# Redesigning a nanobody against a RidA family protein

The binder, a nanobody, covers a largely helical face of a RidA family protein from Bacteroidota, where charged and aromatic side chains mingle, and reaches the loops alongside.

Target sequence: MRTNWSSNTKLEKDFGFSRAVQIGNTLEVSGTSALEGTKIIGIGDITLQTEYIIKKIEFTLEEAGFSLADVVRTRIFIKDISKWEEVAQVHSYLFGTVMPASTLVEVSNLIHPDLLLEIEAQAVKENT

Starting nanobody: EVQLVESGGGLVQAGGSLRLSCAASGSISSIRIMGWYRQAPGKQRVVVASIFSGGSTRYSNSVKGRFTISRDNAKNTVYLQMNSLKPEDTAVYYCWLYINPRDNYWGQGTQVTVSS

Backbone model:
């Protein structure tokens, strides 16, 4: 069974995407940034943006009946690769016992200059 | 060291209210995130609400509109105002204070029981 989880934003409707998509025991969480409504959290602070993003993902996971412990993959899109260690420290703490497969790569731009990174995640639950 | 003291839990009838507090004692740097988690019997501990140093908040959908998180930075204290309580809110509630990736603290938990 497929479930499209929504935050009911105009962008989701206009761009044609979901906050997350669930098929059976799998959940695909869309690229998540440090954006709350129209407000950008942690301008100039990549550590805070990473913290905020992972917490935002955690809330999305819980809404769909998943948790951070179910995360099997993260993909991290960073504007300035020289800042990778700051992102890695947060990721290591929050996922240190989970140990997801992970990718971190530099990108030319995100949709707003004050967004320093974006993270997508995949979660899988065992049946029962 | 830093110690967290949770208070405000207890037994309440459905529809009632409780206010949880969690105060940090000791020498502590500026706290970047404060949050509340809960663990119902036989379930995993799950996030309920978070508040960031800039005042931004986030709530689980199960409590949105009923619970309010707030913080008093001068006292290093986080609060959870729980209104319109339901039996499914019964759980041990834990506070979590986060300073940086290597420096964060969990409370010991306070029981909230909501009777029907």
């Amino acid at each position: 069974m497929r479930t499209n989880w929504s935050s009911n934003t105009k962008l989701e409707k206009d761009f044609g995407f979901s906050r997350a998509v669930q098929i059976g025991n799998t959940l695909e969480v869309s690229g998540t940034s440090a954006l709350e409504g129209t407000k950008i959290i942690g301008i100039g602070d990549i550590t805070l943006q990473t913290e905020y993003i992972i917490k935002k993902i955690e809330f999305t996971l819980e809404e769909a009946g998943f948790s951070l412990a179910d995360v099997v993959r993260t993909r991290i899109f960073i504007k300035d690769i020289s800042k990778w260690e700051e992102v890695a420290q947060v990721h290591s703490y929050l996922f240190g016992t989970v140990m997801p497969a992970s990718t971190l790569v530099e990108v030319s731009n995100l949709i707003h200059p004050d967004l320093l990174l974006e993270i997508e995640a995949q979660a899988v639950k065992e049946n029962t | 060291e830093v110690q967290l003291v949770e208070s405000g839990g207890g037994l309440v009838q459905a529809g009632g209210s409780l206010r949880l507090s969690c105060a940090a004692s000791g020498s502590i740097s500026s706290i970047r995130i404060m949050g509340w988690y809960r663990q119902a019997p036989g379930k995993q501990r799950v996030v309920v609400a978070s508040i960031f140093s800039g005042g931004s908040t986030r709530y689980s959908n199960s409590v949105k509109g009923r619970f309010t998180i707030s913080r008093d930075n001068a006292k290093n204290t986080v609060y959870l105002q729980m209104n319109s309580l339901k039996p499914e809110d019964t759980a041990v509630y834990y506070c979590w204070l986060y300073i940086n990736p290597r420096d964060n603290y969990w409370g010991q938990g306070t029981q909230v029981t909501v009777s029907s």

Residues are numbered sequentially along each chain, without an antibody numbering scheme. All structures and effects on binding are computed, and none has been tested experimentally. Each candidate is built on and compared with the reference, the best design so far, which is initially the starting nanobody.

## 1. Y98Q

The prediction for Y98Q is that binding deteriorates sharply. In CDR3, Y98 hydrogen-bonds to target E51 and lies against both E51 and Y93. With glutamine, the binder cannot be placed reliably, perhaps because it needs a more hydrophobic surface here.

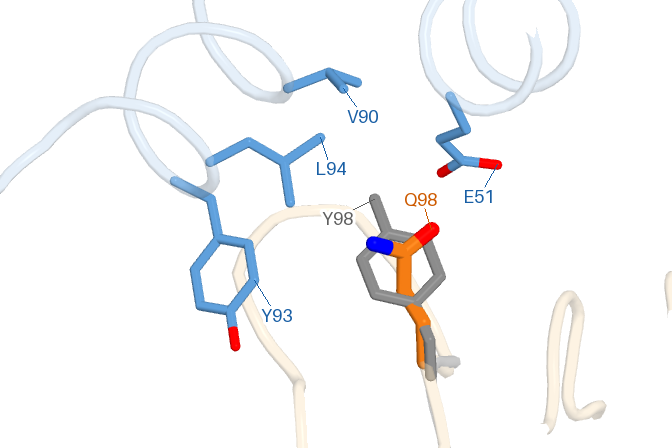
Y98Q overlaid on the reference pose, with the old side chain gray, the new one orange, and target E51, V90, Y93 and L94 blue. The close-ups each come from a single predicted structure, whose polar contacts are dashed; only those that persist from model to model count as bonds in the text.

## 2. S56R and Y98R

Introduced together, S56R and Y98R give a severely compromised predicted affinity. S56, in CDR2, only grazes target I41, while Y98 engages target E51 and Y93. Arginine could in principle pair with E51, but no dependable pose emerges, and either change may be responsible.

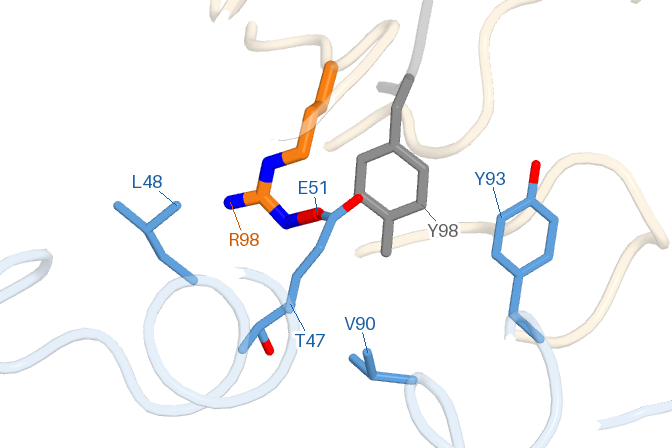
Y98R near target L48, E51 and Y93.

## 3. R32L and I33V

Bearing R32L and I33V, the binder is expected to bind much less strongly. In CDR1, R32 forms salt bridges with target D45 and E51, and I33 rests against E51. The pose becomes uncertain, plausibly because leucine cannot complement these acids, although the smaller valine may contribute.

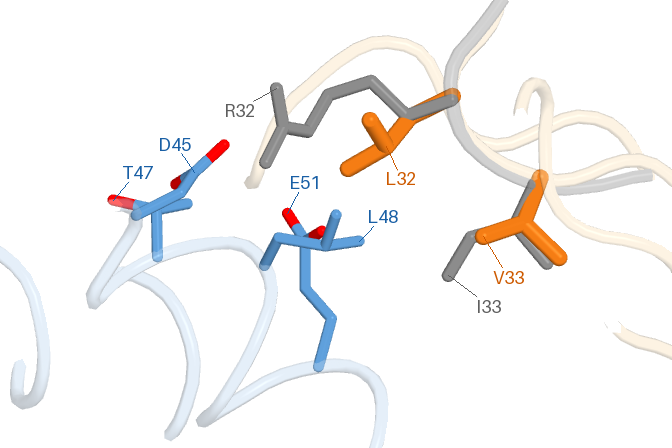
R32L and I33V overlaid on the reference pose near target D45, L48 and E51.

## 4. R32S and S50D

Set against the reference, the candidate with R32S and S50D is far inferior in modeled binding. Serine removes the positive charge facing target D45 and E51, while aspartate puts a charge where CDR2's S50 meets target F59. Either could explain why no reliable pose is found.

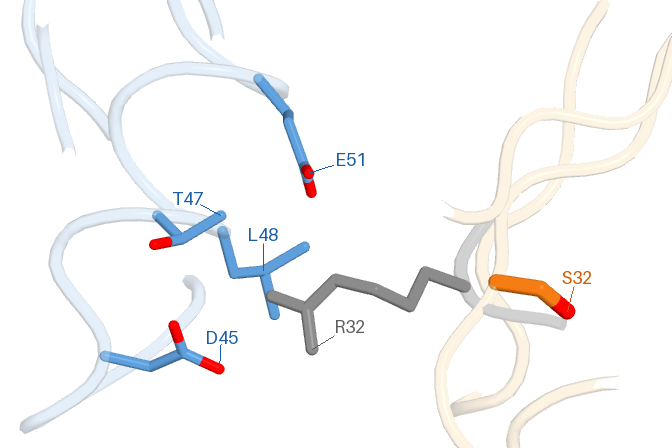
R32S overlaid on the reference pose near target D45 and E51.

## 5. S56L

Predicted affinity with S56L is compromised. Leucine might seem a natural partner for target I41, which serine only brushes, yet the binder's placement becomes doubtful. The contacts offer no explanation.

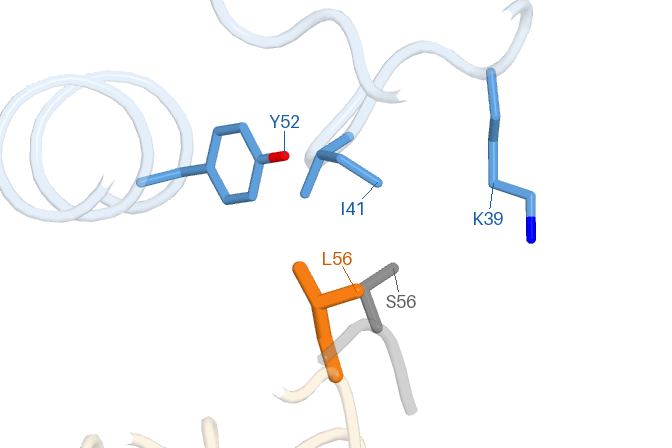
S56L near target K39, I41 and Y52.

## 6. G54N and D103N

The prediction for G54N with D103N is that binding improves. In CDR2, N54 gains a glancing contact with target I41 that glycine lacks. Position 103, in CDR3, makes no lasting contact before or after. Removing a negative charge near an acid-rich surface may help, but neither change can be credited alone. Both enter the reference.

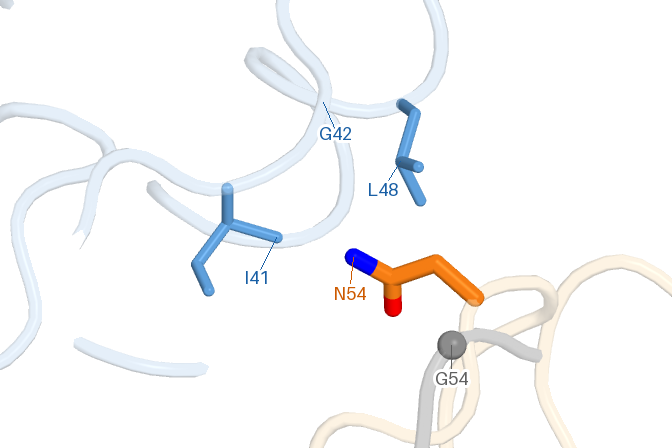
G54N near target I41, G42 and L48.

## 7. F52I and N54M

Introducing F52I and N54M greatly lowers the computed affinity. The binder's F52, in CDR2, nestles against target Y52 and K55, whereas N54 scarcely reaches I41. The model settles on no clear pose, possibly because branched isoleucine cannot replace a flat ring.

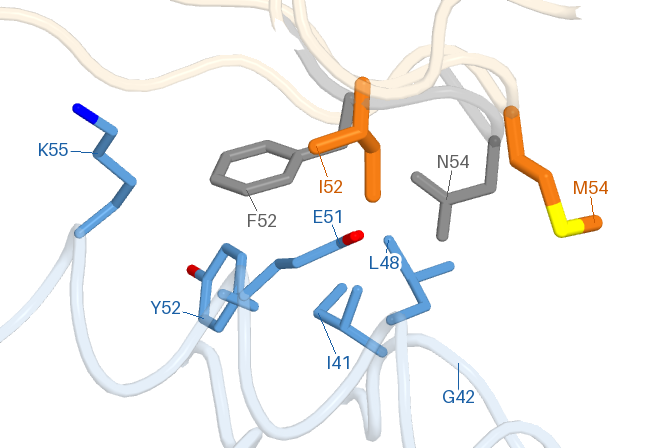
F52I and N54M overlaid on the reference pose near target I41, Y52 and K55.

## 8. F52S and N54W

With F52S and N54W, the binder is predicted to bind far more weakly. Serine gives up the ring that meets target Y52 and K55, and tryptophan adds bulk near I41. The pose is unreliable, so a ring at 54 appears not to compensate for one lost at 52.

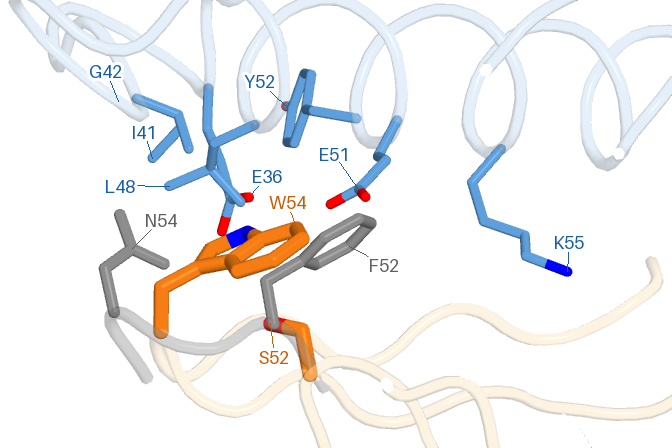
F52S and N54W near target I41, L48, Y52 and K55.

## 9. R32V and P101R

Compared with the reference, R32V with P101R is inferior in modeled binding. In CDR3, arginine trades proline's contacts with target Q89 and V90 for a salt bridge to E86 and a backbone hydrogen bond to Y93. Valine, however, forfeits the salt bridges to target D45 and E51, only skimming L48 and E51, and the binder's I33 loses contact with E51. The losses seem to outweigh the gains.

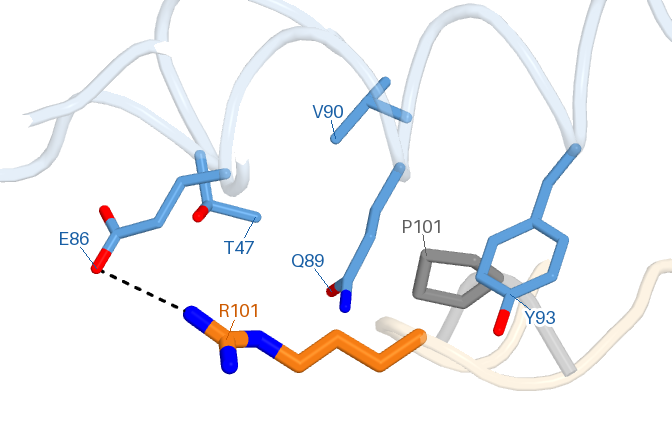
P101R near target E86, Q89, V90 and Y93.

## 10. Y59L and N104D

Predicted affinity with Y59L and N104D is greatly improved. Binder position 59, in CDR2, hardly meets target F59 with either side chain. In CDR3, D104 keeps asparagine's hydrogen bond and packing with target Y93 and adds a backbone hydrogen bond to it. That is a plausible source of the gain, though the changes are not separated.

Meanwhile, R32 loses its salt bridge to target D45 and Y98 its hydrogen bond to target E51, suggesting that neither is essential. Both changes are carried forward.

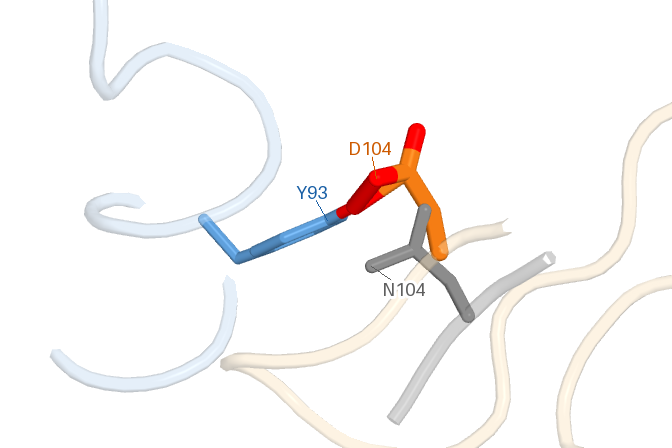
N104D beside target Y93.

## 11. F52M and N103D

For F52M with N103D, predicted binding deteriorates steeply. The binder's F52 now contacts target L48, E51, Y52 and K55, a site that flexible methionine may fill poorly. Aspartate also restores a negative charge where N103 brushes target Y93. With the pose uncertain, these effects cannot be disentangled.

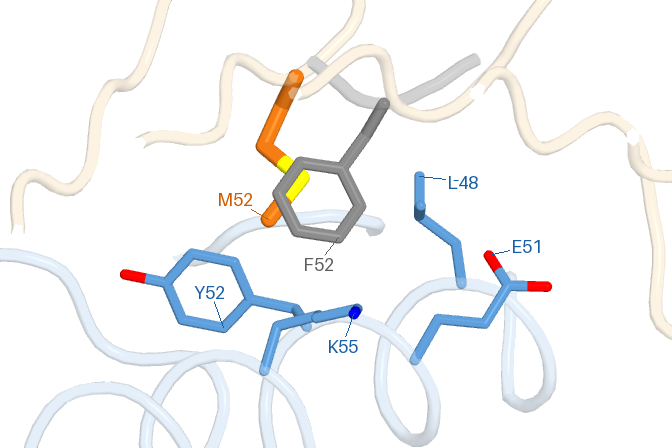
F52M near target L48, E51, Y52 and K55.

## 12. F52L and S56T

Introduced together, F52L and S56T leave the computed affinity much reduced. Leucine keeps hydrophobic character but drops the ring beside target Y52 and K55. Threonine adds a methyl group where S56 now rests on target I41. Modest as both changes are, no trustworthy pose results.

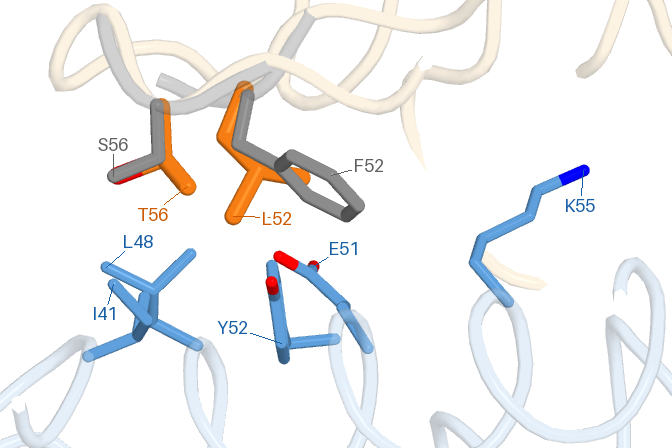
F52L and S56T overlaid on the reference pose near target I41, Y52 and K55.

## 13. R32K and D104N

Bearing R32K and D104N, the binder is expected to bind much less strongly, and its placement is unresolved. Lysine preserves the charge facing target E51 but lacks arginine's broad hydrogen-bonding group. Asparagine undoes the change associated with the backbone hydrogen bond to target Y93. Either could account for the decline.

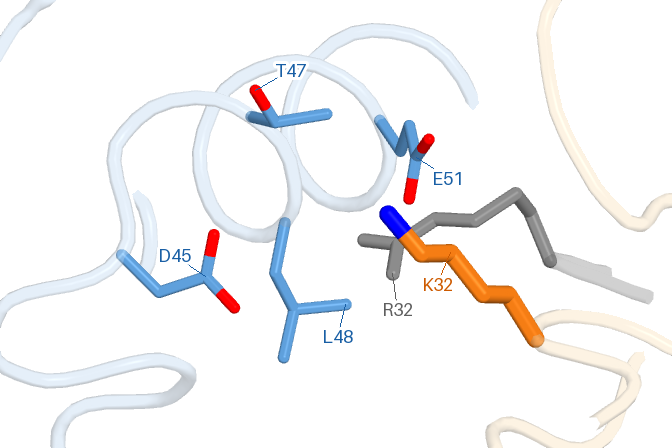
R32K near target D45, L48 and E51.

## 14. R58L

Set against the reference, R58L is superior in modeled binding. In CDR2, R58 forms a salt bridge with target E36 and a hydrogen bond with Y52, but also presses against K56 and F59. Leucine abandons the polar bonds and fits against target Y52, K55, K56 and F59.

Lysine's long hydrocarbon stem offers a nonpolar surface, so leucine probably packs well here while removing repulsion between positive charges. This candidate becomes the reference.

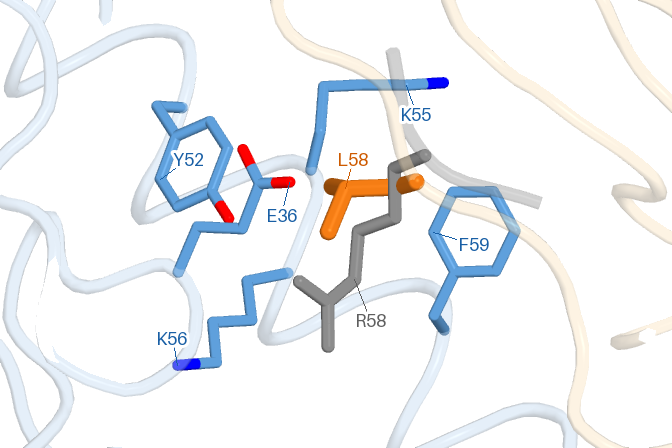
R58L near target E36, Y52, K55, K56 and F59.

## 15. S56N

Predicted affinity with S56N is compromised. Asparagine lies against target I41 just as serine does, so the contacts do not account for the loss.

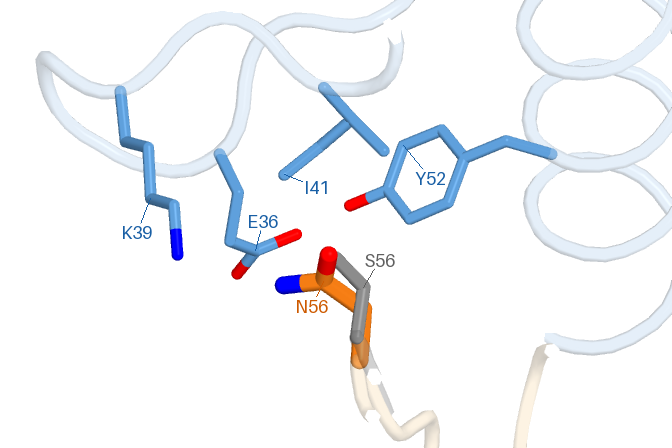
S56N near target K39, I41 and Y52.

## 16. S56D and Y98L

The prediction for S56D with Y98L is that binding holds roughly steady. Aspartate keeps the contact with target I41 and adds a salt bridge to K39. Leucine stays against target Y93 but loses tyrosine's contacts with E51 and L94. A gain may be offsetting a loss, and neither change is kept.

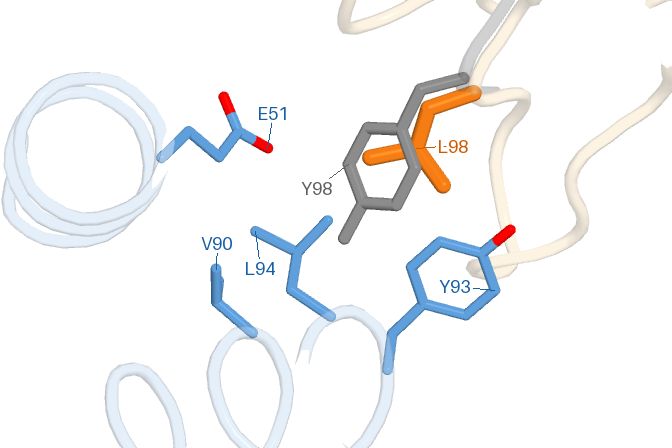
Y98L near target E51, Y93 and L94.

## 17. N103W

Introduced into the binder, N103W leaves the computed affinity about the same. Like asparagine, tryptophan only skims target Y93, so its larger surface seems to go unused. The reference stands.

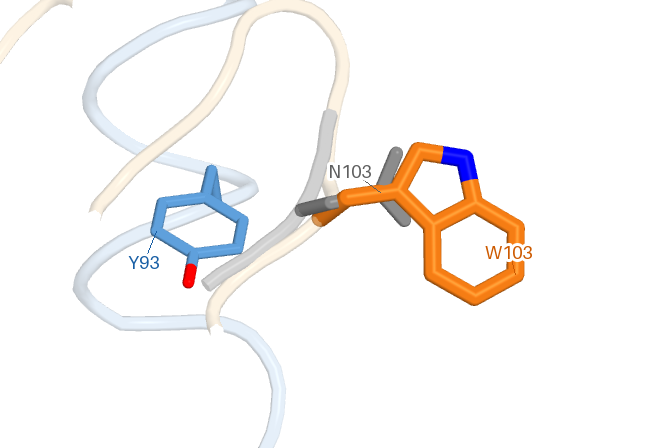
N103W beside target Y93.

## What this target wants from a binder

The best design is candidate 14, carrying G54N, R58L, Y59L, D103N and N104D. Its interface is modeled with confidence, and its predicted binding is far better than at the start.

Final nanobody: EVQLVESGGGLVQAGGSLRLSCAASGSISSIRIMGWYRQAPGKQRVVVASIFSNGSTLLSNSVKGRFTISRDNAKNTVYLQMNSLKPEDTAVYYCWLYINPRNDYWGQGTQVTVSS

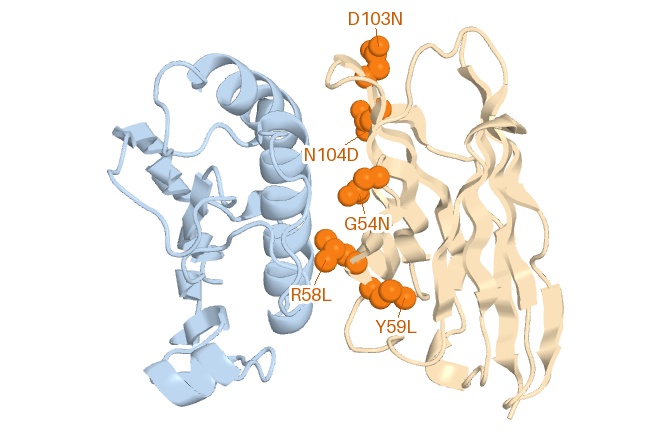
The final complex, with the target pale blue, the binder pale orange and the changed side chains as orange spheres.

Against the target's central helix, the predictions favor phenylalanine at binder position 52, leucine at 58, and arginine at 32 to pair with target E51. Every candidate replacing F52 or R32 fares worse, although each carries a second change. The evidence for leucine at 58 is cleaner, since that change is made alone.

Around target Y93, they favor hydrogen-bonding aspartate at 104 and a hydrophobic side chain at 98, with tyrosine making wider contact than leucine. N54 and L59 are retained without separate evidence, and position 103 accepts asparagine or tryptophan. The framework also contributes, though it is never varied: binder Y37 and N61 form hydrogen bonds to the helix, and V46, V47 and S60 lie against it.

The predictions argue against glutamine at 98, leucine or asparagine in place of serine at 56, and a positive charge at 58, beside the target's lysines, even when that charge brings a salt bridge.